The target is a putative 2-succinyl-6-hydroxy-2,4-cyclohexadiene-1-carboxylate synthase from Alteromonadales.

Target sequence: MLAYRCDGDSQRPVLVLLHGLLGDKDDWQAILPRLSRHFCCIALDLPGHGASPALEGDPDSSGFQRVVTHILSTLDELKINRFHLLGYSLGGRIALHLAQHLAKRSPERLLSLHLESCHPGLSDDAERAQRLEQDRRWQQKLLSLPITDFLALWYRQGVFASLSDAQRQRLIQKRAHNSPEALASIYLPTSLGQQADLAQLPGELTIPWHYYVGLQDDKFLALASAWQARQGISLTKVPKAGHNVHLAQPEAFCDALIANLRIQA

Starting design, a nanobody numbered sequentially from its first residue: QVQLQESGGGLVQAGGSLRLSCAASGTLPSNSIMGWYRQAPGKEREFVATITRDGIAAYADSVKGRFTISRDNAKNTVYLQMNSLKPEDTAVYYCAVLLWAFSGDMYWGQGTQVTVSS

Predicted starting complex, target first:
């Protein structure tokens, strides 16, 4: 069973929240007070994060189905039959796999899909192999460096360019409690190089779905804009936000989510 | 590994046109996205347009209908046709290539100055 927190009245519709790499269930704190007025919010710790156990199985094989199984087992134990789903970054990529699984097995369970700053999957096997090799090098750093040195390298990647030095230092300190061994159990199994190409999946769903991107996130804004042009996805662009939209602009993010769900303010 | 060279910038009066080009040297991964970003003095860099290898274009709202992005895959070159230019379009324009097979970053050109006088 994955660790979780519950915010909001249990009689309200359920919203399940999946954090990104290095995060935990408390990463949603800036939006939970407002969203819990409308939802029973269930924020999970992903395998290898927070208080959840490490992901078991072969670290060299895809782990997306194993993670989906753990999420669904946890929701079943909580007697959650129908839910809305929000995933950020890694959590968004997992949310896509969860949505794919449910579309085949129990389509009535998923009420809406909300994707924040996530990649739908590489379309080419050579690109997947190259990405997996790069992620192996990151895992070597994760396992060989002190966690704070690893985090300093991690948050200097271009996707985090919008962070100030002070914001970066706060994140390093906040993430320093992560176990490198526990994180390694999920890092390669959920690499973008292990991920299926799910770019077509949201268009095949019969449920509402939306994508959220920050205007300061050069790379993901370009990805989302191309996806919108090709397939007409529902795209919300948030000013003054980088990769982590719900952290950078929590009120604007909540406004967009509530509006996209057609909830009266 | 990938080097980008922009050209075609300059000074133009409002209502005029310019065409930017950017040639990539080296090997581009399949499915690469090429595009243009711009940065005005004192402002953050902003998205202008992107194009996929198979010709799917996307534009910022501020340039839609005035700018056209195109791509010549044989020459590894991306173009930005800028019509009906406004003083607000004054910026350094950067060519970019987006890569996902390598973690993290975009490749950026050196930039070309576009100045639109009233």
């Amino acid at each position: 069973m994955l660790a979780y927190r519950c915010d909001g009245d249990s009689q309200r519709p359920v919203l399940v929240l999946l954090h990104g790499l290095l995060g935990d269930k408390d990463d949603w704190q800036a939006i939970l007070p407002r969203l819990s007025r409308h939802f029973c919010c269930i924020a999970l710790d992903l395998p290898g994060h927070g208080a959840s156990p490490a992901l078991e199985g072969d670290p060299d094989s895809s782990g997306f189905q194993r993670v989906v199984t753990h999420i669904l087992s946890t929701l079943d134990e909580l007697k959650i039959n129908r839910f809305h789903l929000l995933g950020y970054s890694l959590g968004g990529r997992i949310a896509l796999h969860l949505a794919q699984h449910l579309a085949k097995r129990s389509p009535e369970r998923l009420l809406s899909l909300h994707l924040e700053s996530c990649h739908p999957g590489l379309s080419d096997d050579a690109e997947r192999a190259q990405r997996l090799e790069q992620d192996r090098r990151w895992q070597q750093k994760l396992l060989s460096l002190p966690i704070t040195d690893f985090l300093a390298l991690w948050y200097r990647q271009g996707v985090f360019a919008s962070l100030s030095d002070a914001q970066r230092q706060r994140l390093i300190q906040k993430r320093a409690h992560n176990s490198p061994e526990a994180l390694a159990s999920i890092y390669l199994p959920t690499s973008l190089g292990q991920q299926a190409d799910l770019a077509q999946l949201p268009g095949e769903l019969t449920i509402p779905w939306h994508y959220y991107v920050g205007l300061q996130d050069d790379k993901f804004l370009a990805l989302a804009s191309a996806w919108q042009a090709r397939q007409g996805i529902s795209l919300t662009k948030v000013p003054k936000a980088g990769h982590n939209v719900h952290l950078a602009q929590p009120e604007a993010f909540c406004d967009a989510l509530i509006a996209n769900l057609r909830i009266q303010a | 590994q990938v080097q980008l060279q922009e050209s075609g910038g300059g000074l133009v009066q409002a209502g005029g046109s310019l065409r930017l080009s950017c040639a990539a040297s080296g090997t581009l991964p399949s499915n690469s996205i090429m595009g243009w970003y711009r940065q005005a003095p004192g402002k953050e860099r902003e998205f202008v347009a992107t194009i996929t290898r198979d010709g799917i274009a996307a534009y910022a709202d501020s340039v839609k209908g005035r700018f056209t992005i195109s791509r010549d895959n044989a020459k590894n070159t991306v173009y930005l046709q800028m019509n009906s230019l406004k003083p607000e379009d004054t910026a350094v324009y950067y060519c970019a290539v987006l890569l996902w097979a390598f973690s993290g970053d975009m490749y950026w050109g050196q930039g070309t100055q576009v100045t639109v006088s009233s």

The structures discussed here, and every statement about how well a design binds, come from computational prediction and not from a laboratory measurement.

## Trial 1: alanine 101 to phenylalanine

The first mutation was alanine 101 to phenylalanine, in the binder's CDR3. Ala101 is a small side chain that sat against the target's Gln130, on a helix.

Following this mutation, binding to the target was predicted to be reduced, and the starting design remained the baseline. In the model, Phe101 still packed against Gln130, and the binder's Thr50 picked up a contact with the target's Ala222. The contact pattern therefore doesn't explain the loss. One possibility is that a large apolar ring gains little from lying against a polar glutamine.

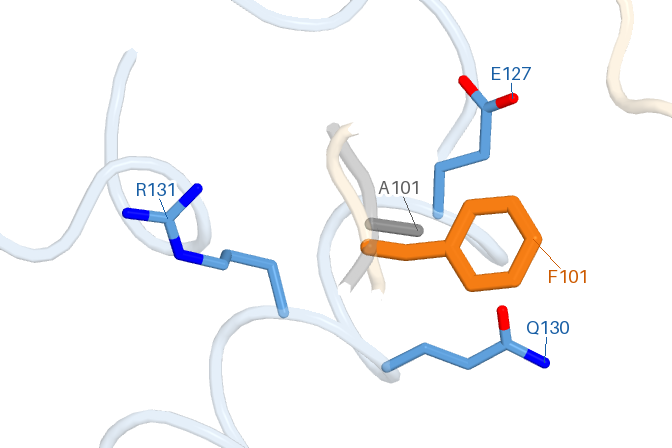
Alanine 101 to phenylalanine, with the old side chain in gray, the new one in orange and the target's Glu127, Gln130 and Arg131 in blue. Each close-up shows one of several predicted models, with close polar atoms joined by dashes; only those that persist from model to model count as bonds in the text.

## Trial 2: alanine 58 to phenylalanine

Here alanine 58 was changed to phenylalanine, in CDR2. In the baseline, the small Ala58 packed against the target's Ser225, on a helix that also carries Ala226 and Ala229.

The mutation was predicted to be strongly destabilizing for binding, so the baseline kept its alanine. The mutant's placement on the target was too uncertain for its contacts to be read. Size is the likely culprit: phenylalanine is far bulkier than alanine, and there may be no room for it beside Ser225.

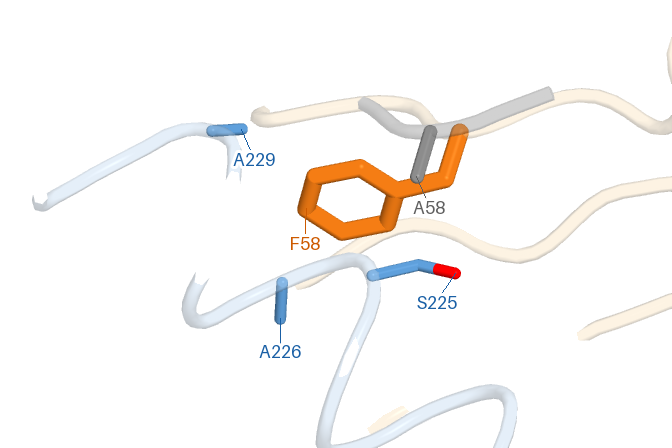
Alanine 58 to phenylalanine, shown with the target's Ser225, Ala226 and Ala229.

## Trial 3: proline 29 to serine, with aspartate 54 to glutamate

Two mutations were made together: proline 29 to serine in CDR1, and aspartate 54 to glutamate in CDR2. Pro29 made only slight contact with the target's Glu127. Asp54 did more, forming a salt bridge with the target's Arg230.

As far as binding the target goes, the pair was predicted to be detrimental, and neither mutation was kept. Ser29 gained a hydrogen bond to Glu127 and packed against it, but Glu54 was left with little contact to Arg230. The backbone hydrogen bond from the binder's Leu99 to the target's Lys219 also disappeared. Glutamate has the same charge as aspartate but a longer side chain, and that extra length may not have suited the salt bridge. Because the two mutations came together, the loss can't be assigned to either one.

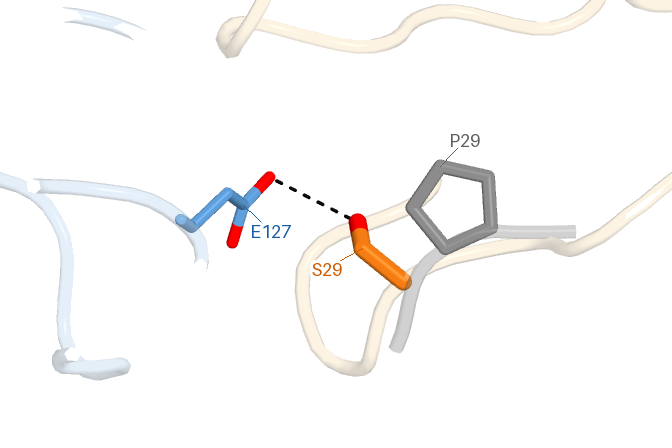
Proline 29 to serine, shown beside the target's Glu127.

## Trial 4: asparagine 31 to serine

This mutant carried asparagine 31 to serine, in CDR1. In the baseline, Asn31 made a hydrogen bond to the target's Ser123, while its neighbor Ser30 made one to the target's Asp124.

With this mutation, binding to the target was predicted to be enhanced, and Ser31 was carried forward into a new baseline. Ser31 formed hydrogen bonds to Glu127 through both its side chain and its backbone. Ser30 exchanged its hydrogen bond to Asp124 for one to Glu127. A likely reason is that the small hydroxyl side chain let this part of CDR1 gather around the acidic Glu127, which readily accepts hydrogen bonds.

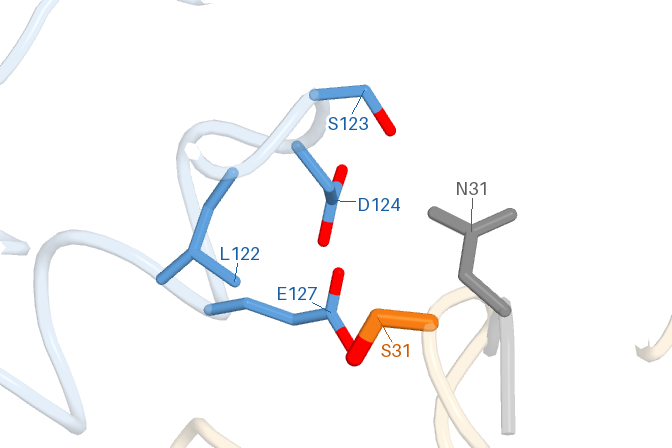
Asparagine 31 to serine, shown with the target's Leu122, Ser123, Asp124 and Glu127.

## Trial 5: phenylalanine 102 to tyrosine

Phenylalanine 102, in CDR3, was changed to tyrosine, which adds a hydroxyl group to the same ring. Phe102 had only light contact with the target's Gln130, Gln134 and Lys219.

The mutation was predicted to be roughly neutral for binding, so the baseline stayed as it was. Tyr102 did gain a hydrogen bond to Gln130 and packed against it. The new contact brought no clear predicted benefit, perhaps because the polar groups involved would otherwise have bonded to water.

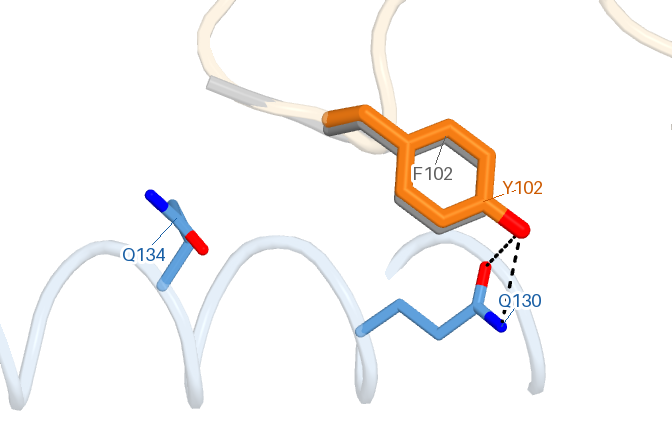
Phenylalanine 102 to tyrosine, shown with the target's Gln130 and Gln134.

## Trial 6: alanine 101 to lysine, with serine 103 to histidine

Two CDR3 mutations arrived together: alanine 101 to lysine and serine 103 to histidine. Ala101 now packed against the target's Glu127 and Gln130. Ser103 made only weak contact with the target's Gln134 and Gln157.

As far as binding the target goes, the pair was predicted to be beneficial, and both mutations joined the baseline. His103 formed hydrogen bonds to the target's Arg131, Asp135 and Tyr187, and packed against Arg131, Trp138, Trp154 and Gln157. Lys101 lay along Gln130 and Gln134. Nearby, the binder's Asp105 gave up a hydrogen bond to the backbone of Gly158 and formed a salt bridge with Lys219, while Phe102 took over from Gly104 in making a backbone hydrogen bond to Lys219.

Histidine is both aromatic and polar, which plausibly suits a site lined with tryptophans and hydrogen-bonding groups. It made the more extensive contacts, but the trial doesn't separate its effect from that of Lys101.

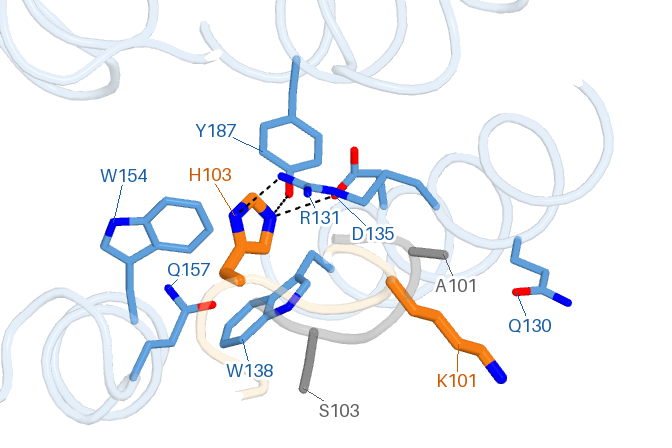
Serine 103 to histidine and alanine 101 to lysine, shown with the target's Gln130, Arg131, Asp135, Trp138, Trp154, Gln157 and Tyr187.

## Trial 7: serine 31 to aspartate, with aspartate 54 to asparagine

This mutant combined serine 31 to aspartate in CDR1 with aspartate 54 to asparagine in CDR2. Ser31 was hydrogen-bonded to the target's Glu127, and Asp54 held the salt bridge with the target's Arg230.

Following these mutations, binding to the target was predicted to be greatly reduced, and the baseline was unchanged. No dependable placement of the mutant emerged, so there are no new contacts to interpret. Charge offers a reasonable explanation: Asp31 would put a negative group near the negative Glu127, and Asn54 lacks the charge needed to pair with Arg230. How much each contributed remains unknown.

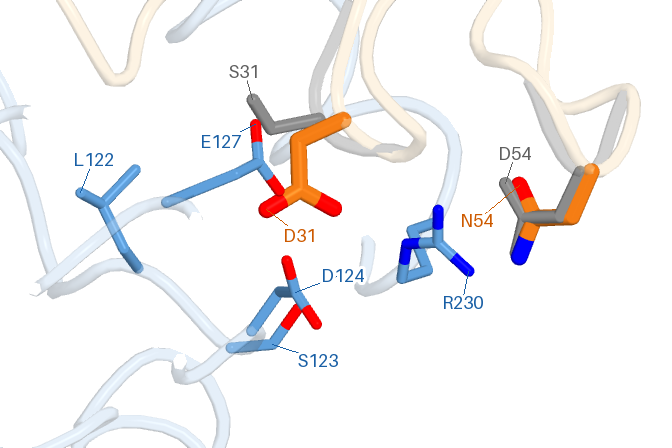
Serine 31 to aspartate and aspartate 54 to asparagine, with the mutant laid onto the earlier design's pose near the target's Leu122, Ser123, Asp124, Glu127 and Arg230.

## Trial 8: aspartate 54 to tyrosine

Position 54 was then changed alone, from aspartate to tyrosine. The residue being replaced was the one that formed the salt bridge with the target's Arg230.

This mutation was predicted to be strongly destabilizing for binding, and Asp54 stayed in the baseline. Once again the mutant could not be placed with any assurance. Tyrosine is bulky and uncharged, so it can't replace the salt bridge, and that is the probable cause.

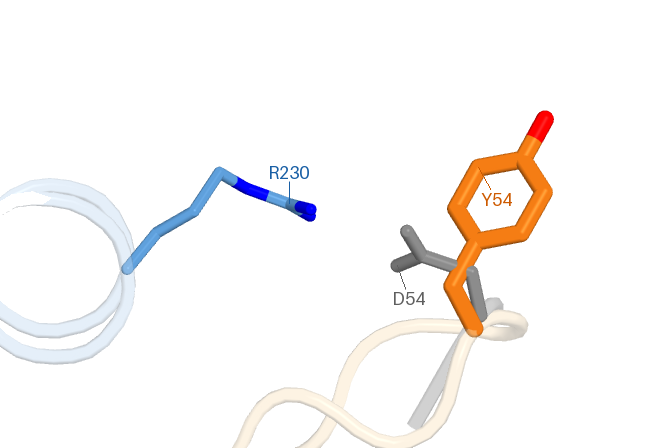
Aspartate 54 to tyrosine, with the mutant laid onto the earlier design's pose near the target's Arg230.

## Trial 9: lysine 101 to serine, with histidine 103 to serine

Here both lysine 101 and histidine 103 were changed to serine. Lys101 packed against the target's Gln130 and Gln134, while His103 carried the hydrogen bonds to Arg131, Asp135 and Tyr187 and the packing around them.

As far as binding the target goes, this pair was predicted to be detrimental, so Lys101 and His103 were retained. Ser101 packed on Glu127 and Gln130 and formed a hydrogen bond to Gln130, but Ser103 merely packed on Gln134. The binder's Tyr37 lost its hydrogen bond to the backbone of Asp218, and Phe102 lost its backbone hydrogen bond to Lys219. Serine is probably too small to replace what histidine reached, although the two positions again changed together.

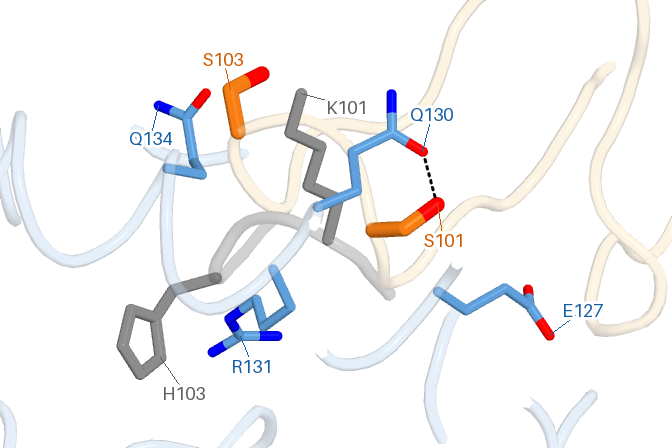
Histidine 103 to serine and lysine 101 to serine, with the old binder laid onto the new pose and the target's Glu127, Gln130, Arg131 and Gln134 drawn.

## Trial 10: leucine 98 to valine

Leucine 98, in CDR3, was replaced by valine, a slightly smaller apolar side chain. Leu98 packed against the target's Lys219.

Following this mutation, binding to the target was predicted to be enhanced, and Val98 became part of the baseline. Val98 kept the packing on Lys219, and His103 added a backbone hydrogen bond to the same lysine. The slimmer side chain may have let CDR3 settle a little better, though the contacts only hint at this.

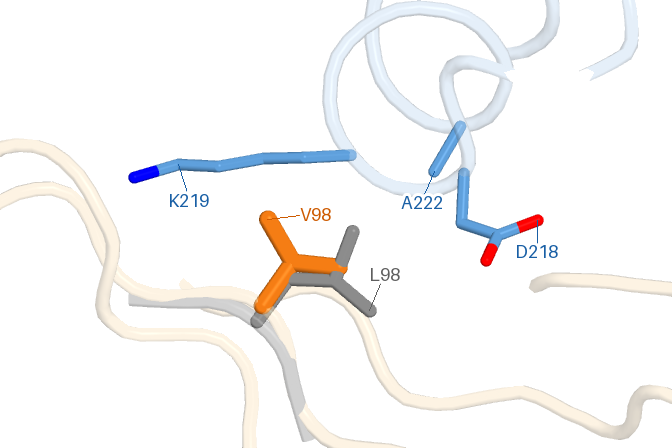
Leucine 98 to valine, shown with the target's Asp218, Lys219 and Ala222.

## Trial 11: serine 31 to glycine, with methionine 106 to glutamate

This mutant paired serine 31 to glycine in CDR1 with methionine 106 to glutamate in CDR3. Ser31 bonded to the target's Glu127 through side chain and backbone, and Met106 packed against the target's Asp218 and Lys219.

The pair was predicted to be strongly destabilizing for binding, and neither mutation was kept. Gly31 retained only the backbone hydrogen bond to Glu127, while Ser30 gained one to Asp124. Glu106 sat close to Asp218, and repulsion between the two negative charges is a likely contributor. The separate shares of the two mutations can't be told apart.

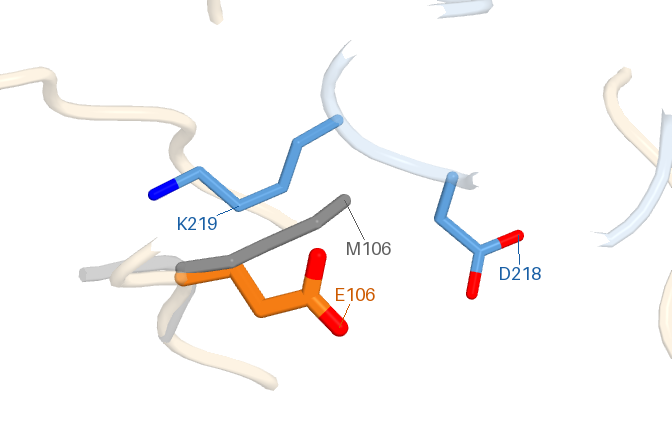
Methionine 106 to glutamate, shown with the target's Asp218 and Lys219.

## Trial 12: serine 30 to alanine

Serine 30, in CDR1, was changed to alanine, which removes its hydroxyl group. That side chain had been hydrogen-bonded to the target's Glu127.

As far as binding the target goes, the mutation was predicted to be close to neutral, and the baseline kept Ser30. Ala30 had only slight contact with Glu127. The lost hydrogen bond seems to have been worth little, possibly because Ser31 still engages the same glutamate.

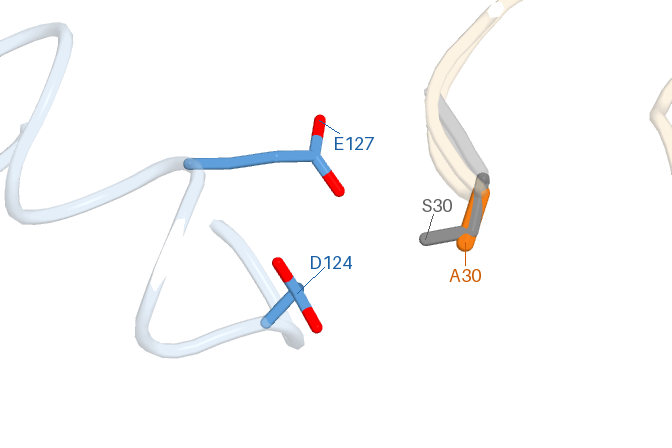
Serine 30 to alanine, shown with the target's Asp124 and Glu127.

## Trial 13: valine 98 to aspartate

Valine 98 was changed to aspartate, replacing an apolar side chain with a charged one. Val98 packed against the target's Lys219.

Following this mutation, binding to the target was predicted to be greatly reduced, so Val98 stayed. Yet Asp98 formed a salt bridge with Lys219 and still packed on it. Elsewhere, the backbone hydrogen bond from Leu99 to Lys219 was lost, as were Ser30's hydrogen bond to Glu127 and Lys101's packing on Gln134. The cost of stripping water from a charged side chain may have outweighed the new salt bridge, but the contacts alone don't settle the matter.

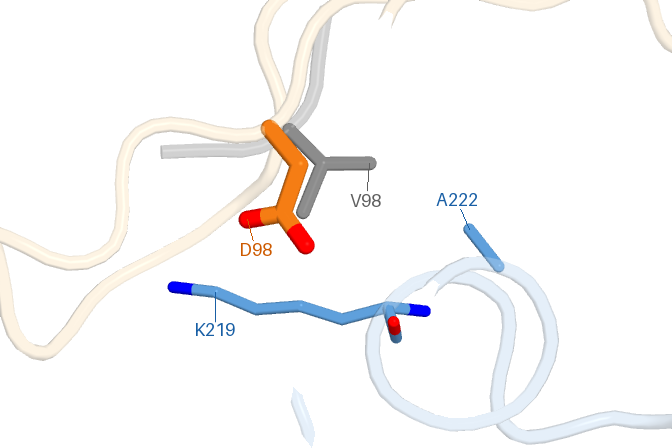
Valine 98 to aspartate, shown with the target's Lys219 and Ala222.

## Trial 14: phenylalanine 102 to asparagine, with glycine 104 to serine

Two CDR3 mutations were combined: phenylalanine 102 to asparagine and glycine 104 to serine. Phe102 packed on the target's Gln134 and made a backbone hydrogen bond to Lys219. Gly104 had slight contact with Gly158, Val159 and Lys219.

The pair was predicted to be about neutral for binding, and the baseline didn't change. Asn102 preserved both of Phe102's contacts, and Ser104 packed on Gln157. The preserved contacts fit the small effect, since a backbone hydrogen bond doesn't require a particular side chain.

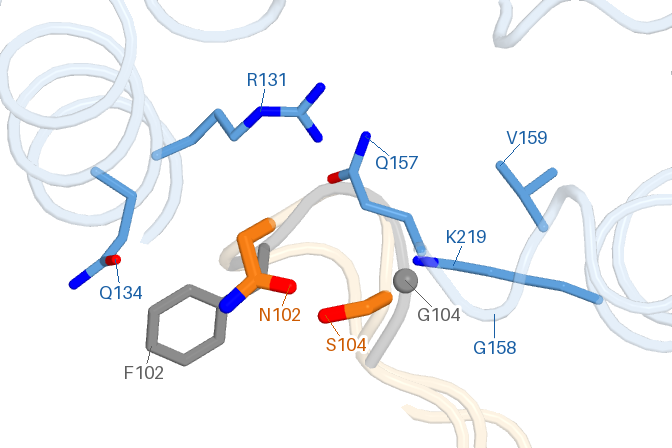
Phenylalanine 102 to asparagine and glycine 104 to serine, shown with the target's Arg131, Gln134, Gln157, Gly158, Val159 and Lys219.

## Trial 15: phenylalanine 102 to tryptophan

Phenylalanine 102 was also changed on its own to tryptophan, a larger aromatic side chain. The starting contacts were the same: packing on the target's Gln134 and a backbone hydrogen bond to Lys219.

As far as binding the target goes, this mutation was predicted to make little difference, and Phe102 was kept. Trp102 maintained both contacts, while Lys101 lost its packing on Gln134 and His103 its packing on Arg131. The extra aromatic surface apparently brought no net advantage.

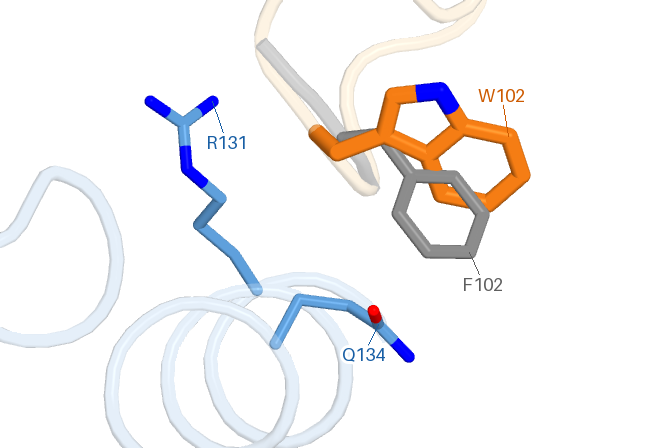
Phenylalanine 102 to tryptophan, shown with the target's Arg131 and Gln134.

## The final design

The best design was the baseline left by the leucine 98 to valine mutation. It carries four changes from the start: Ser31, Val98, Lys101 and His103. Its binding was predicted to be far better than that of the starting design.

Final design: QVQLQESGGGLVQAGGSLRLSCAASGTLPSSSIMGWYRQAPGKEREFVATITRDGIAAYADSVKGRFTISRDNAKNTVYLQMNSLKPEDTAVYYCAVVLWKFHGDMYWGQGTQVTVSS

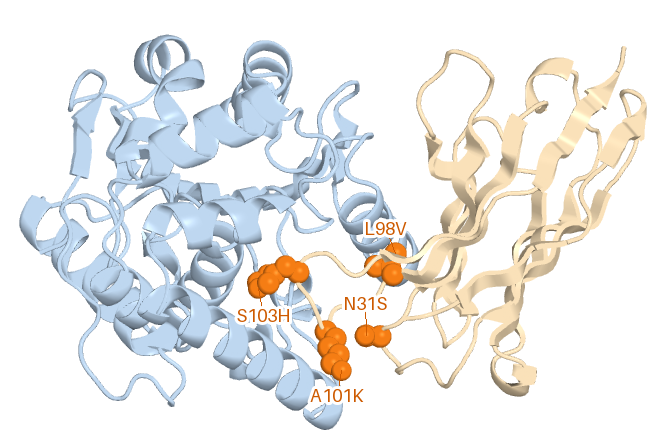
The whole final complex, with the target in pale blue, the binder in pale orange and the side chains that differ from the start as orange spheres.

## What this target wants from a binder

The predictions favor a binder that matches the target's charges and keeps its side chains small where space looks tight. In CDR2, Asp54 should stay to pair with the target's Arg230: tyrosine alone was predicted to be very costly, and the mutants with glutamate or asparagine there also fared worse, though each carried a second change. Position 58 favors a small residue such as alanine against Ser225, and phenylalanine should be avoided.

In CDR1, serine at 31 suits the target's Glu127 better than asparagine did. Aspartate and glycine appeared there only in poorly predicted pairs, so the case against them is suggestive. The hydroxyl of Ser30 looks dispensable.

In CDR3, position 98 favors a compact apolar side chain, with valine ahead of leucine and aspartate strongly disfavored despite its salt bridge. Lysine 101 with histidine 103 is a favorable combination, with histidine offering both ring and polar contacts among Arg131, Asp135 and Tyr187, but their individual shares are unresolved. Phenylalanine at 101 was unfavorable in the original setting. Position 102 is tolerant: tyrosine and tryptophan changed little, nor did asparagine alongside Ser104. At 106, methionine is the safer choice, since glutamate would bring a negative charge near Asp218, although it was tested only together with Gly31.

The broader lesson is that a new hydrogen bond or salt bridge doesn't guarantee better predicted binding. What it displaces matters too.